The binder covered a largely helical surface of a winged helix-turn-helix transcriptional regulator from Bacteroidota, extending onto neighbouring strands and loops. This surface mixed hydrophobic side chains with histidines, threonines and acidic residues. The binder was a 118-residue nanobody, numbered here sequentially along its chain rather than by an antibody scheme. Nothing was measured experimentally; all structures and binding effects were computational predictions.

Target sequence, possibly one domain of the protein: MAITYEKKLPTVLNNGLGKFFEVISGKWKAFLLFHIHTGVKRPGQLQRIIPEADRRVLDQQLNELLIHGLLHKKIVEQKPLHVEYELTTIGESILPVLCKMNDWGDFYKEENERRSHNEK

Starting nanobody: QVQLVESGGGLVQPGGSLRLSCVASGFTFSSSSANWFRQAPGKEREFVAGVIRNGGYTYYADSVKGRFTVSRDDAKNTVYLQMNSLKPEDTGVYYCKRLDEETDTTLWGQGTQVTVSS

Structure prediction before any mutation:
């Protein structure tokens, strides 16, 4: 019988970061969530907004967001197939986190520009 | 009962200003966003502006950047859209959209008419 002393680890190490990255890993997932939130809800529309993305990669990441419960998928028509995505309550709950990540990314970009300028 | 009520629309000349309000009642949320959409006759409803409730991050459609400002007053559970330098192209019914976190459903207000005409 195994002793469960691992349950006494600090809560911050209780796989929260691991679960977060499991859910949000993927180059386009953050962009997909935000664009869907602002009304870009059809796969073809999302591809046009992110033209540099491989369509199969976008479809895979949309499906992963569905499986993790961040999106709802609505079938509007069956022939031709017309699907739309919307954020769930859990999907909306990540938006403040993504905004904070964006703020830090902007800070980091500006800091790199300062360092490049100062070095030359 | 959960409701969104828009107000502040009207008739205004090109170059004029209007301030829209969206008051939410009947629910509490902490991570919910608020978005403004508009619909002109014969067109699809389109995104205008939005604000993330937590953190105050705002975002805008290209067609309204620099002219419109979205803001919120969480104490009044109200979201505002300040519309400046209005153009005839801004004419339409303006809708407030939010997610009801308890039912996981999208809520829309009934809309408020904005008409920009000389």
């Amino acid at each position: 019988m195994a002793i469960t002393y691992e349950k006494k680890l600090p809560t911050v190490l209780n796989n929260g970061l691991g679960k977060f990255f499991e859910v949000i890993s993927g180059k386009w997932k953050a962009f997909l969530l935000f664009h869907i939130h602002t009304g870009v809800k059809r796969p073809g529309q999302l591809q046009r907004i992110i033209p540099e993305a491989d369509r199969r990669v976008l479809d895979q990441q949309l499906n992963e967001l569905l499986i993790h419960g961040l999106l709802h998928k609505k079938i509007v028509e069956q022939k031709p197939l017309h699907v739309e995505y919307e954020l769930t309550t859990i999907g909306e709950s990540i938006l403040p986190v993504l905004c904070k990540m964006n703020d830090w990314g902007d800070f980091y970009k500006e800091e790199n520009e300062r360092r490049s300028h100062n070095e030359k | 009962q959960v409701q969104l009520v828009e107000s502040g629309g009207g008739l205004v000349q090109p170059g004029g200003s209007l301030r829209l309000s969206c008051v939410a009642s009947g629910f509490t949320f902490s991570s919910s966003s608020a978005n403004w959409f508009r619909q002109a006759p014969g067109k699809e409803r389109e995104f205008v502006a939005g604000v993330i409730r937590n953190g105050g991050y705002t975002y805008y459609a290209d067609s309204v950047k620099g002219r419109f400002t979205v803001s919120r007053d969480d104490a009044k559970n109200t979201v505002y859209l300040q519309m400046n330098s209005l153009k005839p192209e801004d004419t339409g019914v303006y809708y407030c959209k939010r997610l009801d976190e308890e039912t996981d459903t999208t809520l829309w207000g009934q809309g408020t008419q904005v008409t920009v005409s000389s």

All mutations were made in the nanobody. Each mutant was built on, and compared with, the best design so far, termed the incumbent.

The first mutant changed Asn35 to Ile in CDR1, where the asparagine had hydrogen-bonded to the side chain and backbone of target His37. In this binder, the mutation was predicted to leave binding about the same. Isoleucine packed against His37 instead, suggesting that nonpolar contact could compensate for the lost hydrogen bonds. The starting design remained the incumbent.

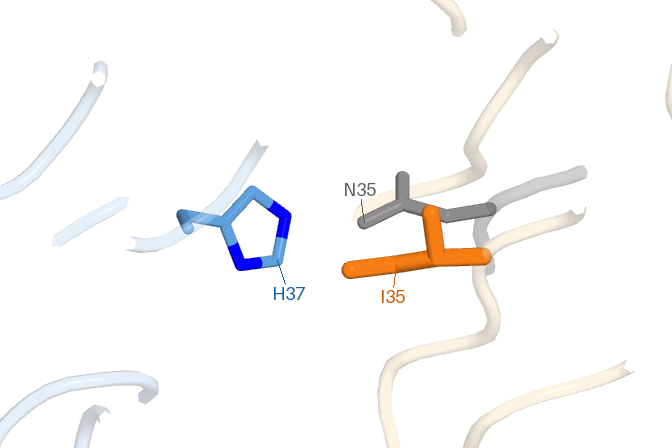
Asn35 to Ile beside target His37, with the old side chain in gray, the new one in orange and target residues in blue. In every panel, a dashed line is a polar contact in that particular model; the discussion ignores those that don't recur across predictions.

In CDR2, Tyr57, which rested against target Cys99, was changed to Met. Incorporating methionine was predicted to reduce affinity. The mutant could not be placed reliably on the target and was dropped. A flexible chain may have been a poor substitute for the rigid, hydroxyl-bearing ring.

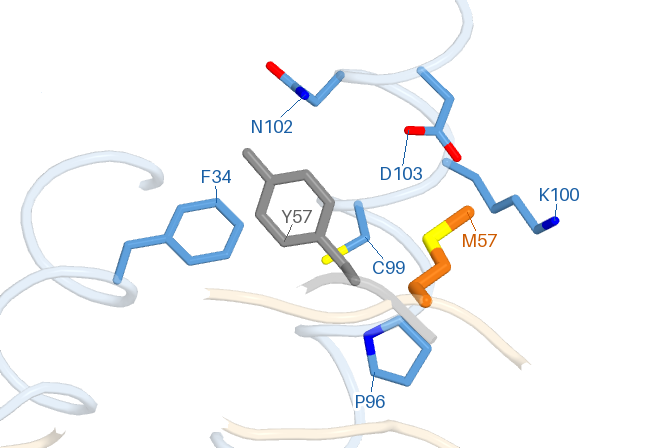
Tyr57 to Met, with target Pro96, Cys99, Lys100 and Asp103.

Asp104 to Tyr altered a CDR3 residue that hydrogen-bonded to target His72 and Thr89, including the Thr89 backbone, and lay against Thr88. So edited, the nanobody was expected to bind less strongly. No dependable bound arrangement emerged. A bulky ring probably could not reproduce the hydrogen bonds of a compact carboxylate, and aspartate stayed.

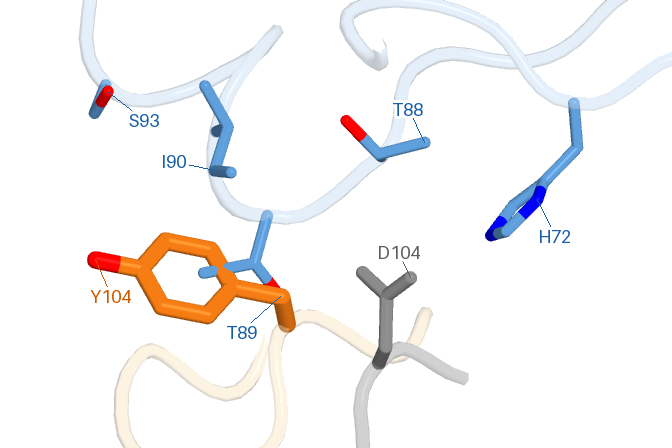
Asp104 to Tyr, laid onto the incumbent's pose, with target His72, Thr88 and Thr89.

Tyr57 to Asp placed a short acid where the ring had met target Cys99. The modelled result was looser binding, and the mutation was discarded. Its contacts were uncertain, but aspartate offered little packing surface and may have been repelled by nearby target Asp103.

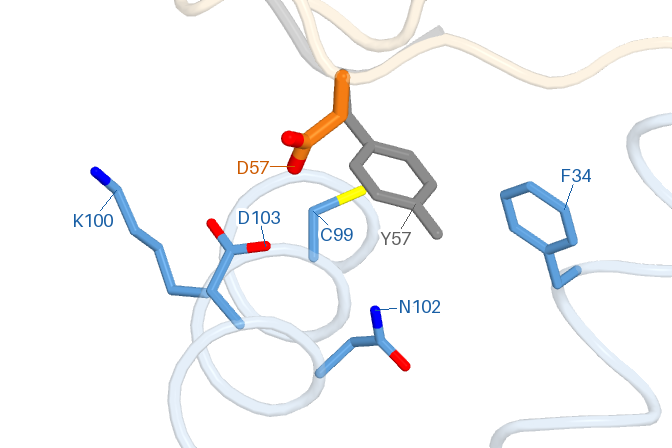
Tyr57 to Asp, laid onto the incumbent's pose, with target Cys99, Lys100 and Asp103.

Ser33 to Val changed a CDR1 residue linked to target Glu92 by a backbone hydrogen bond. Introducing valine was predicted to lower binding, so serine was retained. The mutant lacked a well-defined binding position, leaving no contacts to explain the result.

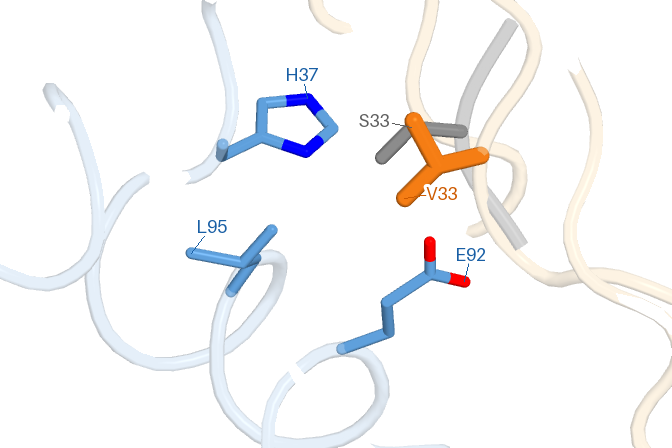
Ser33 to Val, with target His37, Glu92 and Leu95.

Thr106 to Tyr enlarged a CDR3 residue that hydrogen-bonded to target Glu86. This mutant was predicted to be a far better binder and became the incumbent. Tyrosine packed against target Glu86, Leu87 and Glu92, and formed hydrogen bonds with Glu92 and the Leu87 backbone. Its length apparently let it cover surface and reach polar partners inaccessible to threonine.

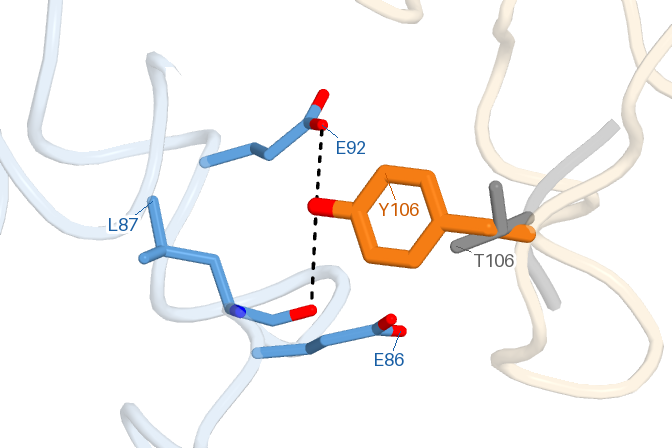
Thr106 to Tyr, with target Glu86, Leu87 and Glu92.

In the new incumbent, Ser33 hydrogen-bonded to target Glu92 through both side chain and backbone. Changing Ser33 to Tyr greatly reduced predicted binding in this binder and was rejected. No credible complex was obtained; the ring may have been too large for the space beside Glu92.

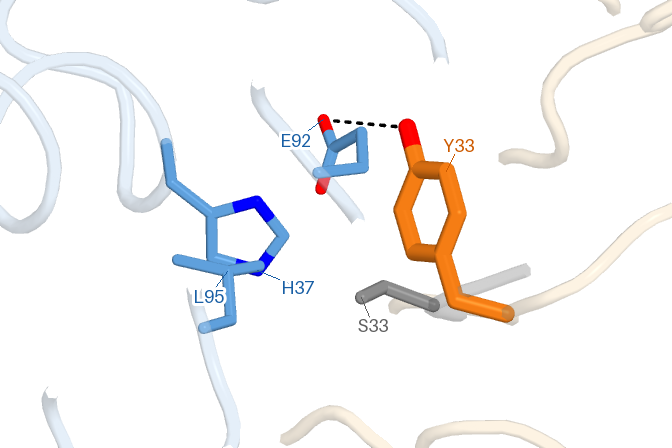
Ser33 to Tyr, with target His37, Glu92 and Leu95.

Tyr106 to Ser shortened the side chain spanning target Glu86, Leu87 and Glu92. Incorporating serine was computed to reduce affinity. Like the original threonine, it only hydrogen-bonded to Glu86. Elsewhere, binder Arg53 lost its packing on target Pro96, and binder Asp104 its packing on His72. A hydroxyl without the ring's reach seemed insufficient, and tyrosine was kept.

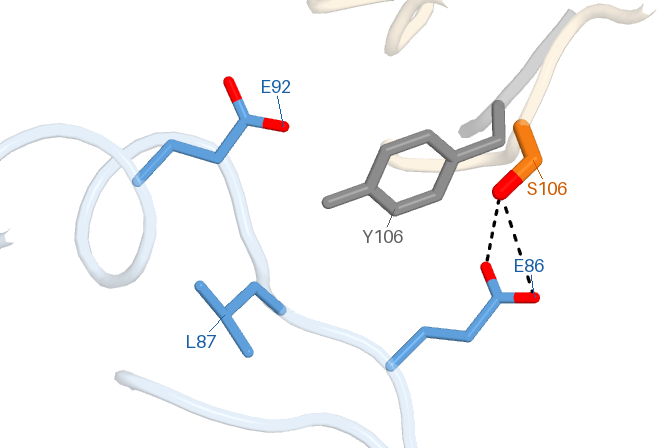
Tyr106 to Ser, with target Glu86, Leu87 and Glu92.

Tyr57, which now lay across target Pro96, Cys99 and Lys100, was changed to Ser. With this mutation, the nanobody was expected to bind less strongly. Serine touched only Cys99, and binder Lys97 came close to the like-charged target Lys41. Reduced packing and this repulsion may both have contributed. The incumbent was unchanged.

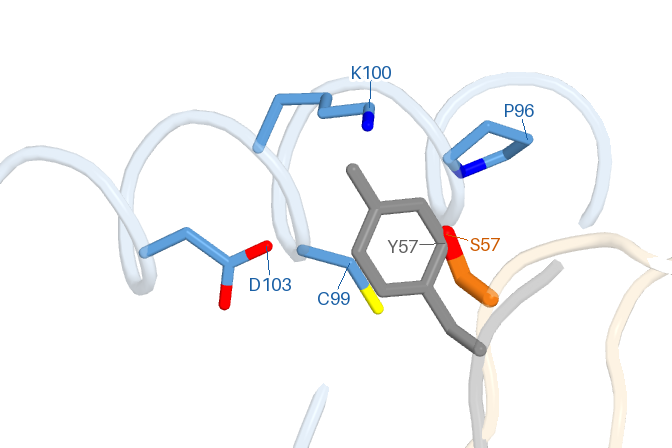
Tyr57 to Ser, with target Pro96, Cys99, Lys100 and Asp103.

Tyr57 to Phe removed only the hydroxyl from the ring contacting those same target residues. The prediction for this mutant was looser binding, and it was not carried forward. Phenylalanine still packed against Pro96, Cys99 and Lys100, although binder Tyr106 lost its packing on target Leu87. The comparison implied a role for the hydroxyl that the local contacts did not explain.

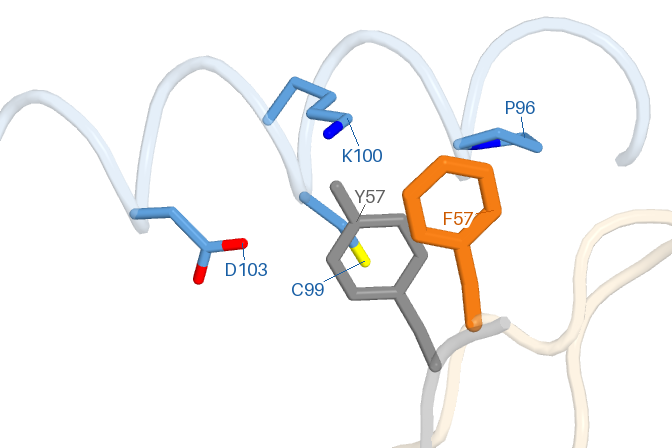
Tyr57 to Phe, with target Pro96, Cys99, Lys100 and Asp103.

The next mutant combined Ser32 to Arg, Ile52 to Leu and Tyr106 to Phe. In CDR1, Ser32 had only grazed target Glu92; in CDR2, Ile52 had packed against target Leu95 and Pro96; and Tyr106 had hydrogen-bonded to target Leu87 and Glu92. Introducing all three was predicted to lower binding sharply, and none was kept. The complex was poorly defined. Phenylalanine could not have made the hydroxyl's hydrogen bonds, but the loss could not be assigned to any one mutation.

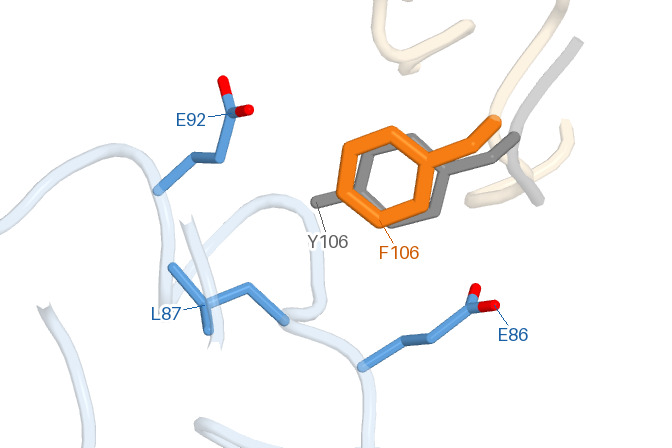
Tyr106 to Phe, with target Glu86, Leu87 and Glu92.

Lys97 to Arg changed a CDR3 residue in only marginal contact with target Glu86. The mutant was likely a better binder, according to the prediction, and replaced the incumbent. Arginine hydrogen-bonded to the side chain and backbone of target His37, while binder Tyr106 gave up its contacts with Leu87. Since the charge was unchanged, the gain probably came from the guanidinium group's reach and additional hydrogen-bond donors.

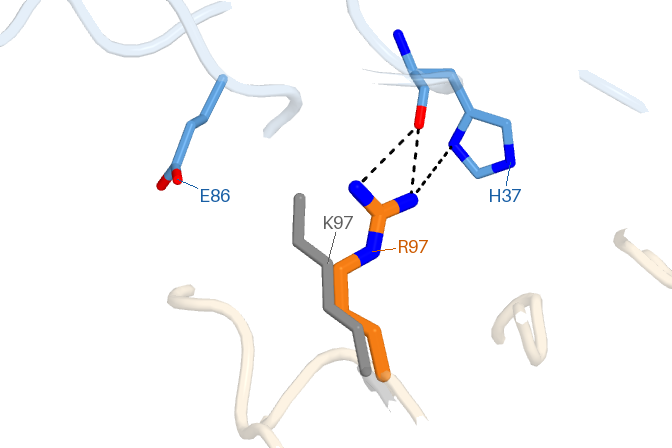
Lys97 to Arg, with target His37 and Glu86.

Ser33 to Lys put a positive charge in place of the hydroxyl bonded to target Glu92. In this binder, the mutation strongly reduced predicted binding and was set aside. No stable placement was found, suggesting that the neighbouring acid could not compensate for a poorly fitting long chain.

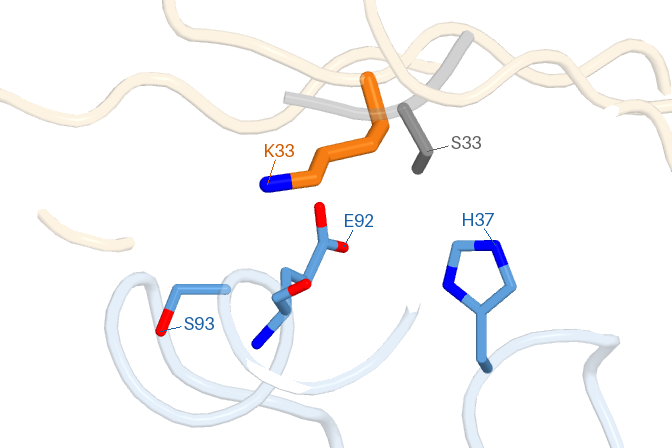
Ser33 to Lys, with target His37, Glu92 and Ser93.

Ser33 to Arg brought a guanidinium group to the same contact with target Glu92. Incorporating it was expected to reduce affinity greatly, and serine again stayed. The binding geometry was unresolved. As with lysine, length may have outweighed charge complementarity.

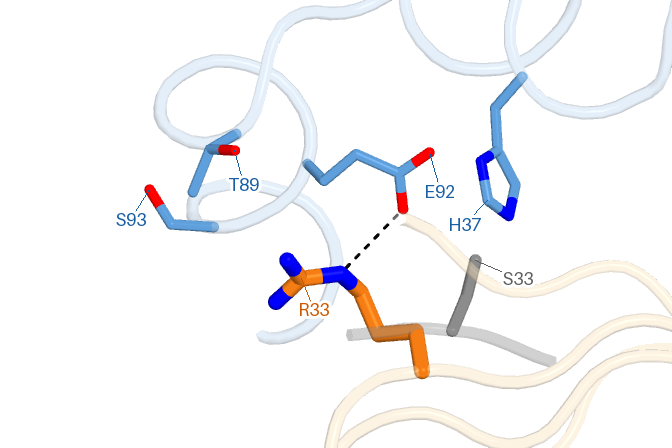
Ser33 to Arg, with target His37, Thr89, Glu92 and Ser93.

Ser33 to Ile replaced that hydrogen-bonding residue with a branched hydrocarbon. Edited in this way, the nanobody was predicted to bind about as strongly as the incumbent, which was retained. Isoleucine packed against target His37, Glu92 and Leu95, apparently offsetting the lost hydrogen bonds. Binder Ile52 lost contact with Leu95, and binder Tyr106 with Glu86. The contacts did not explain why valine had fared worse, although it had been tested in an earlier background.

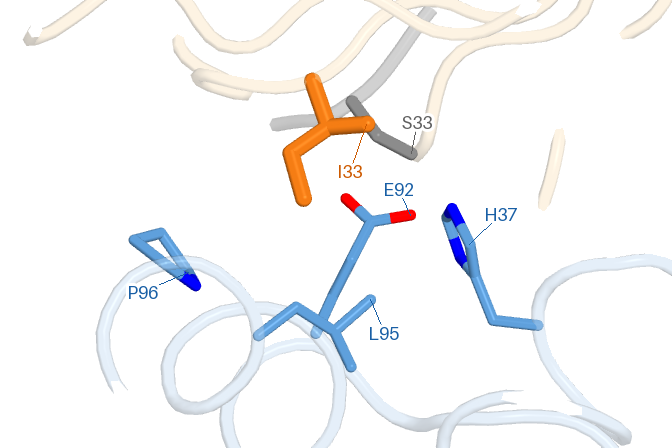
Ser33 to Ile, with target His37, Glu92, Leu95 and Pro96.

Asp104 to Gln lengthened and neutralized the residue engaging target His72, Thr88 and Thr89. Modelled binding was much looser, and the mutant was discarded. Glutamine kept only a hydrogen bond to Thr89. Together with the tyrosine mutant, this suggested that the site depended on aspartate's short reach, its charge, or both.

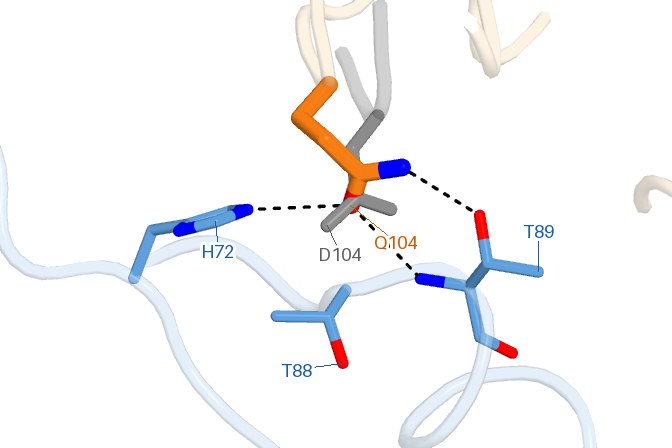
Asp104 to Gln, with target His72, Thr88 and Thr89.

Tyr106 to Thr restored the starting residue where tyrosine now hydrogen-bonded to target His37 and Glu92 and packed against Glu86 and Glu92. Introducing threonine was predicted to lower binding greatly. It bonded only to Glu86. Binder Arg97 left His37 for a salt bridge with Glu92, and binder Arg53 gained contact with target Ser93, but these evidently did not compensate. Tyrosine, which was kept, may also have helped orient Arg97.

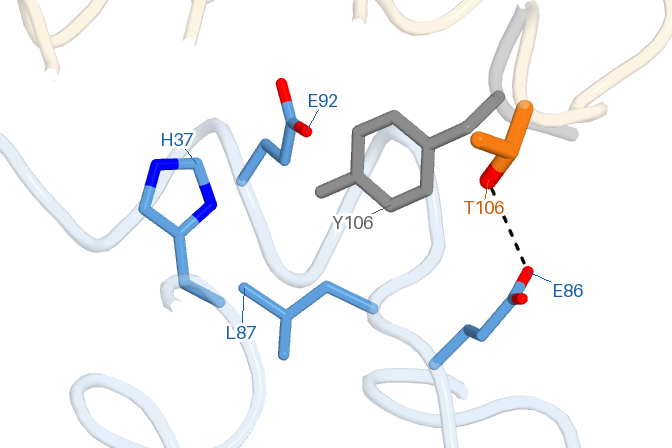
Tyr106 to Thr, with target His37, Glu86, Leu87 and Glu92.

Ser32 to Ile, Ser33 to Thr and Asn54 to Gly were made together. Ser32 had scarcely reached target Glu92, Ser33 had hydrogen-bonded to it, and Asn54 in CDR2 had made no persistent target contact. The combination was predicted to be a better binder and became the incumbent. Ile32 packed against target Glu92, Ser93 and Pro96, while Thr33 preserved the hydrogen bonds and added packing on His37 and Glu92. Gly54 made no lasting contact either, and binder Ile52 lost target Leu95. The added packing was a plausible explanation, but no mutation was tested alone.

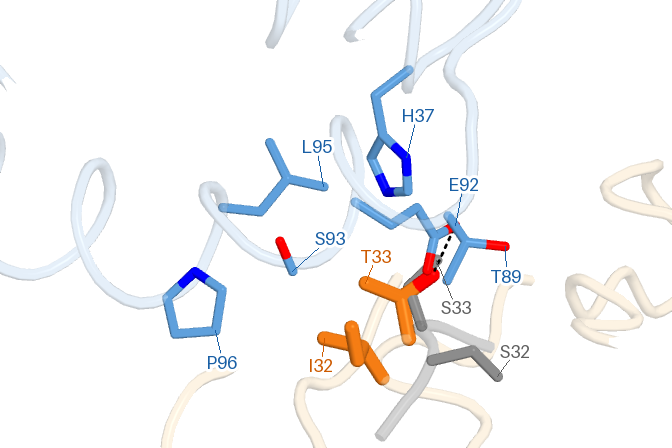
Ser33 to Thr and Ser32 to Ile, with target His37, Glu92, Ser93 and Pro96.

Another mutant combined Thr33 to Ile, Tyr57 to Phe and Leu99 to Tyr. Thr33 had engaged target His37 and Glu92, Tyr57 had packed against target Cys99 and Asp103 and hydrogen-bonded to the latter, and Leu99 in CDR3 had rested on target Thr88, Thr89 and Glu92. In this binder, the combination greatly reduced predicted binding and was rejected. No trustworthy pose resulted. Removing the hydroxyls at 33 and 57 or crowding position 99 could have contributed, but their effects were not separable.

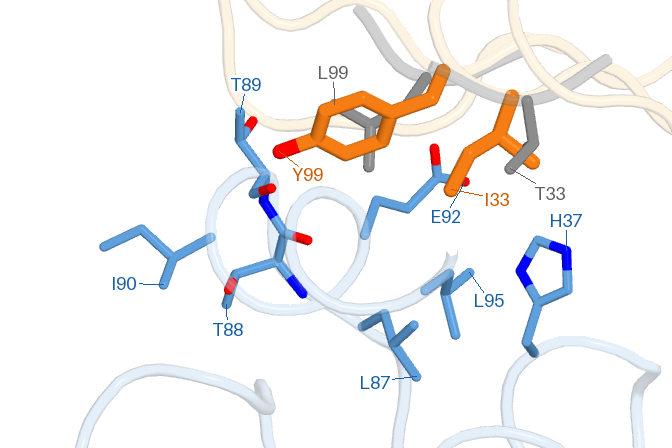
Thr33 to Ile and Leu99 to Tyr, laid onto the incumbent's pose, with target His37, Thr88, Thr89 and Glu92.

The best design overall carried Ser32 to Ile, Ser33 to Thr, Asn54 to Gly, Lys97 to Arg and Thr106 to Tyr. It was predicted to bind far better than the starting nanobody, with moderate confidence in the modelled interface.

Final nanobody: QVQLVESGGGLVQPGGSLRLSCVASGFTFSSITANWFRQAPGKEREFVAGVIRGGGYTYYADSVKGRFTVSRDDAKNTVYLQMNSLKPEDTGVYYCRRLDEETDTYLWGQGTQVTVSS

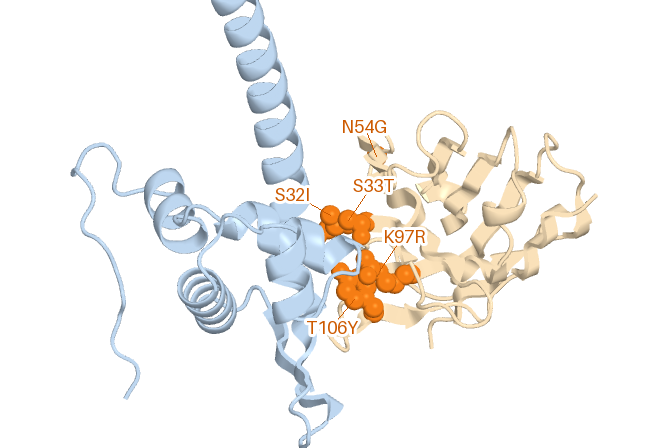
The final complex, with the target in pale blue, the binder in pale orange and side chains that differ from the start as orange spheres.

Overall, the predictions favored a binder that surrounded target His37 and Glu92 with both hydrogen bonds and packing. The largest single gain came from tyrosine at binder position 106, reaching from target Glu86 to Glu92. Arginine at 97 was favored for bonding to target His37, alongside binder Asn35 and Tyr59. Aspartate at 104 anchored the binder to target His72, Thr88 and Thr89, and tyrosine at 57 was preferred to every replacement tried against the helix bearing target Cys99 and Asp103. Ile32 and Thr33 suited the surface around target Glu92, although they were supported only jointly with Gly54. Binder Phe37, Phe47, Ile52 and Leu99 supplied further nonpolar contact, without being tested individually.

The predictions disfavored small hydroxyl residues at binder position 106, larger neutral residues at 104, and loss of either the ring or the hydroxyl at 57. At position 33, isoleucine was tolerated as a single mutation but valine was not, and tyrosine, lysine and arginine were strongly disfavored despite the adjacent target glutamate.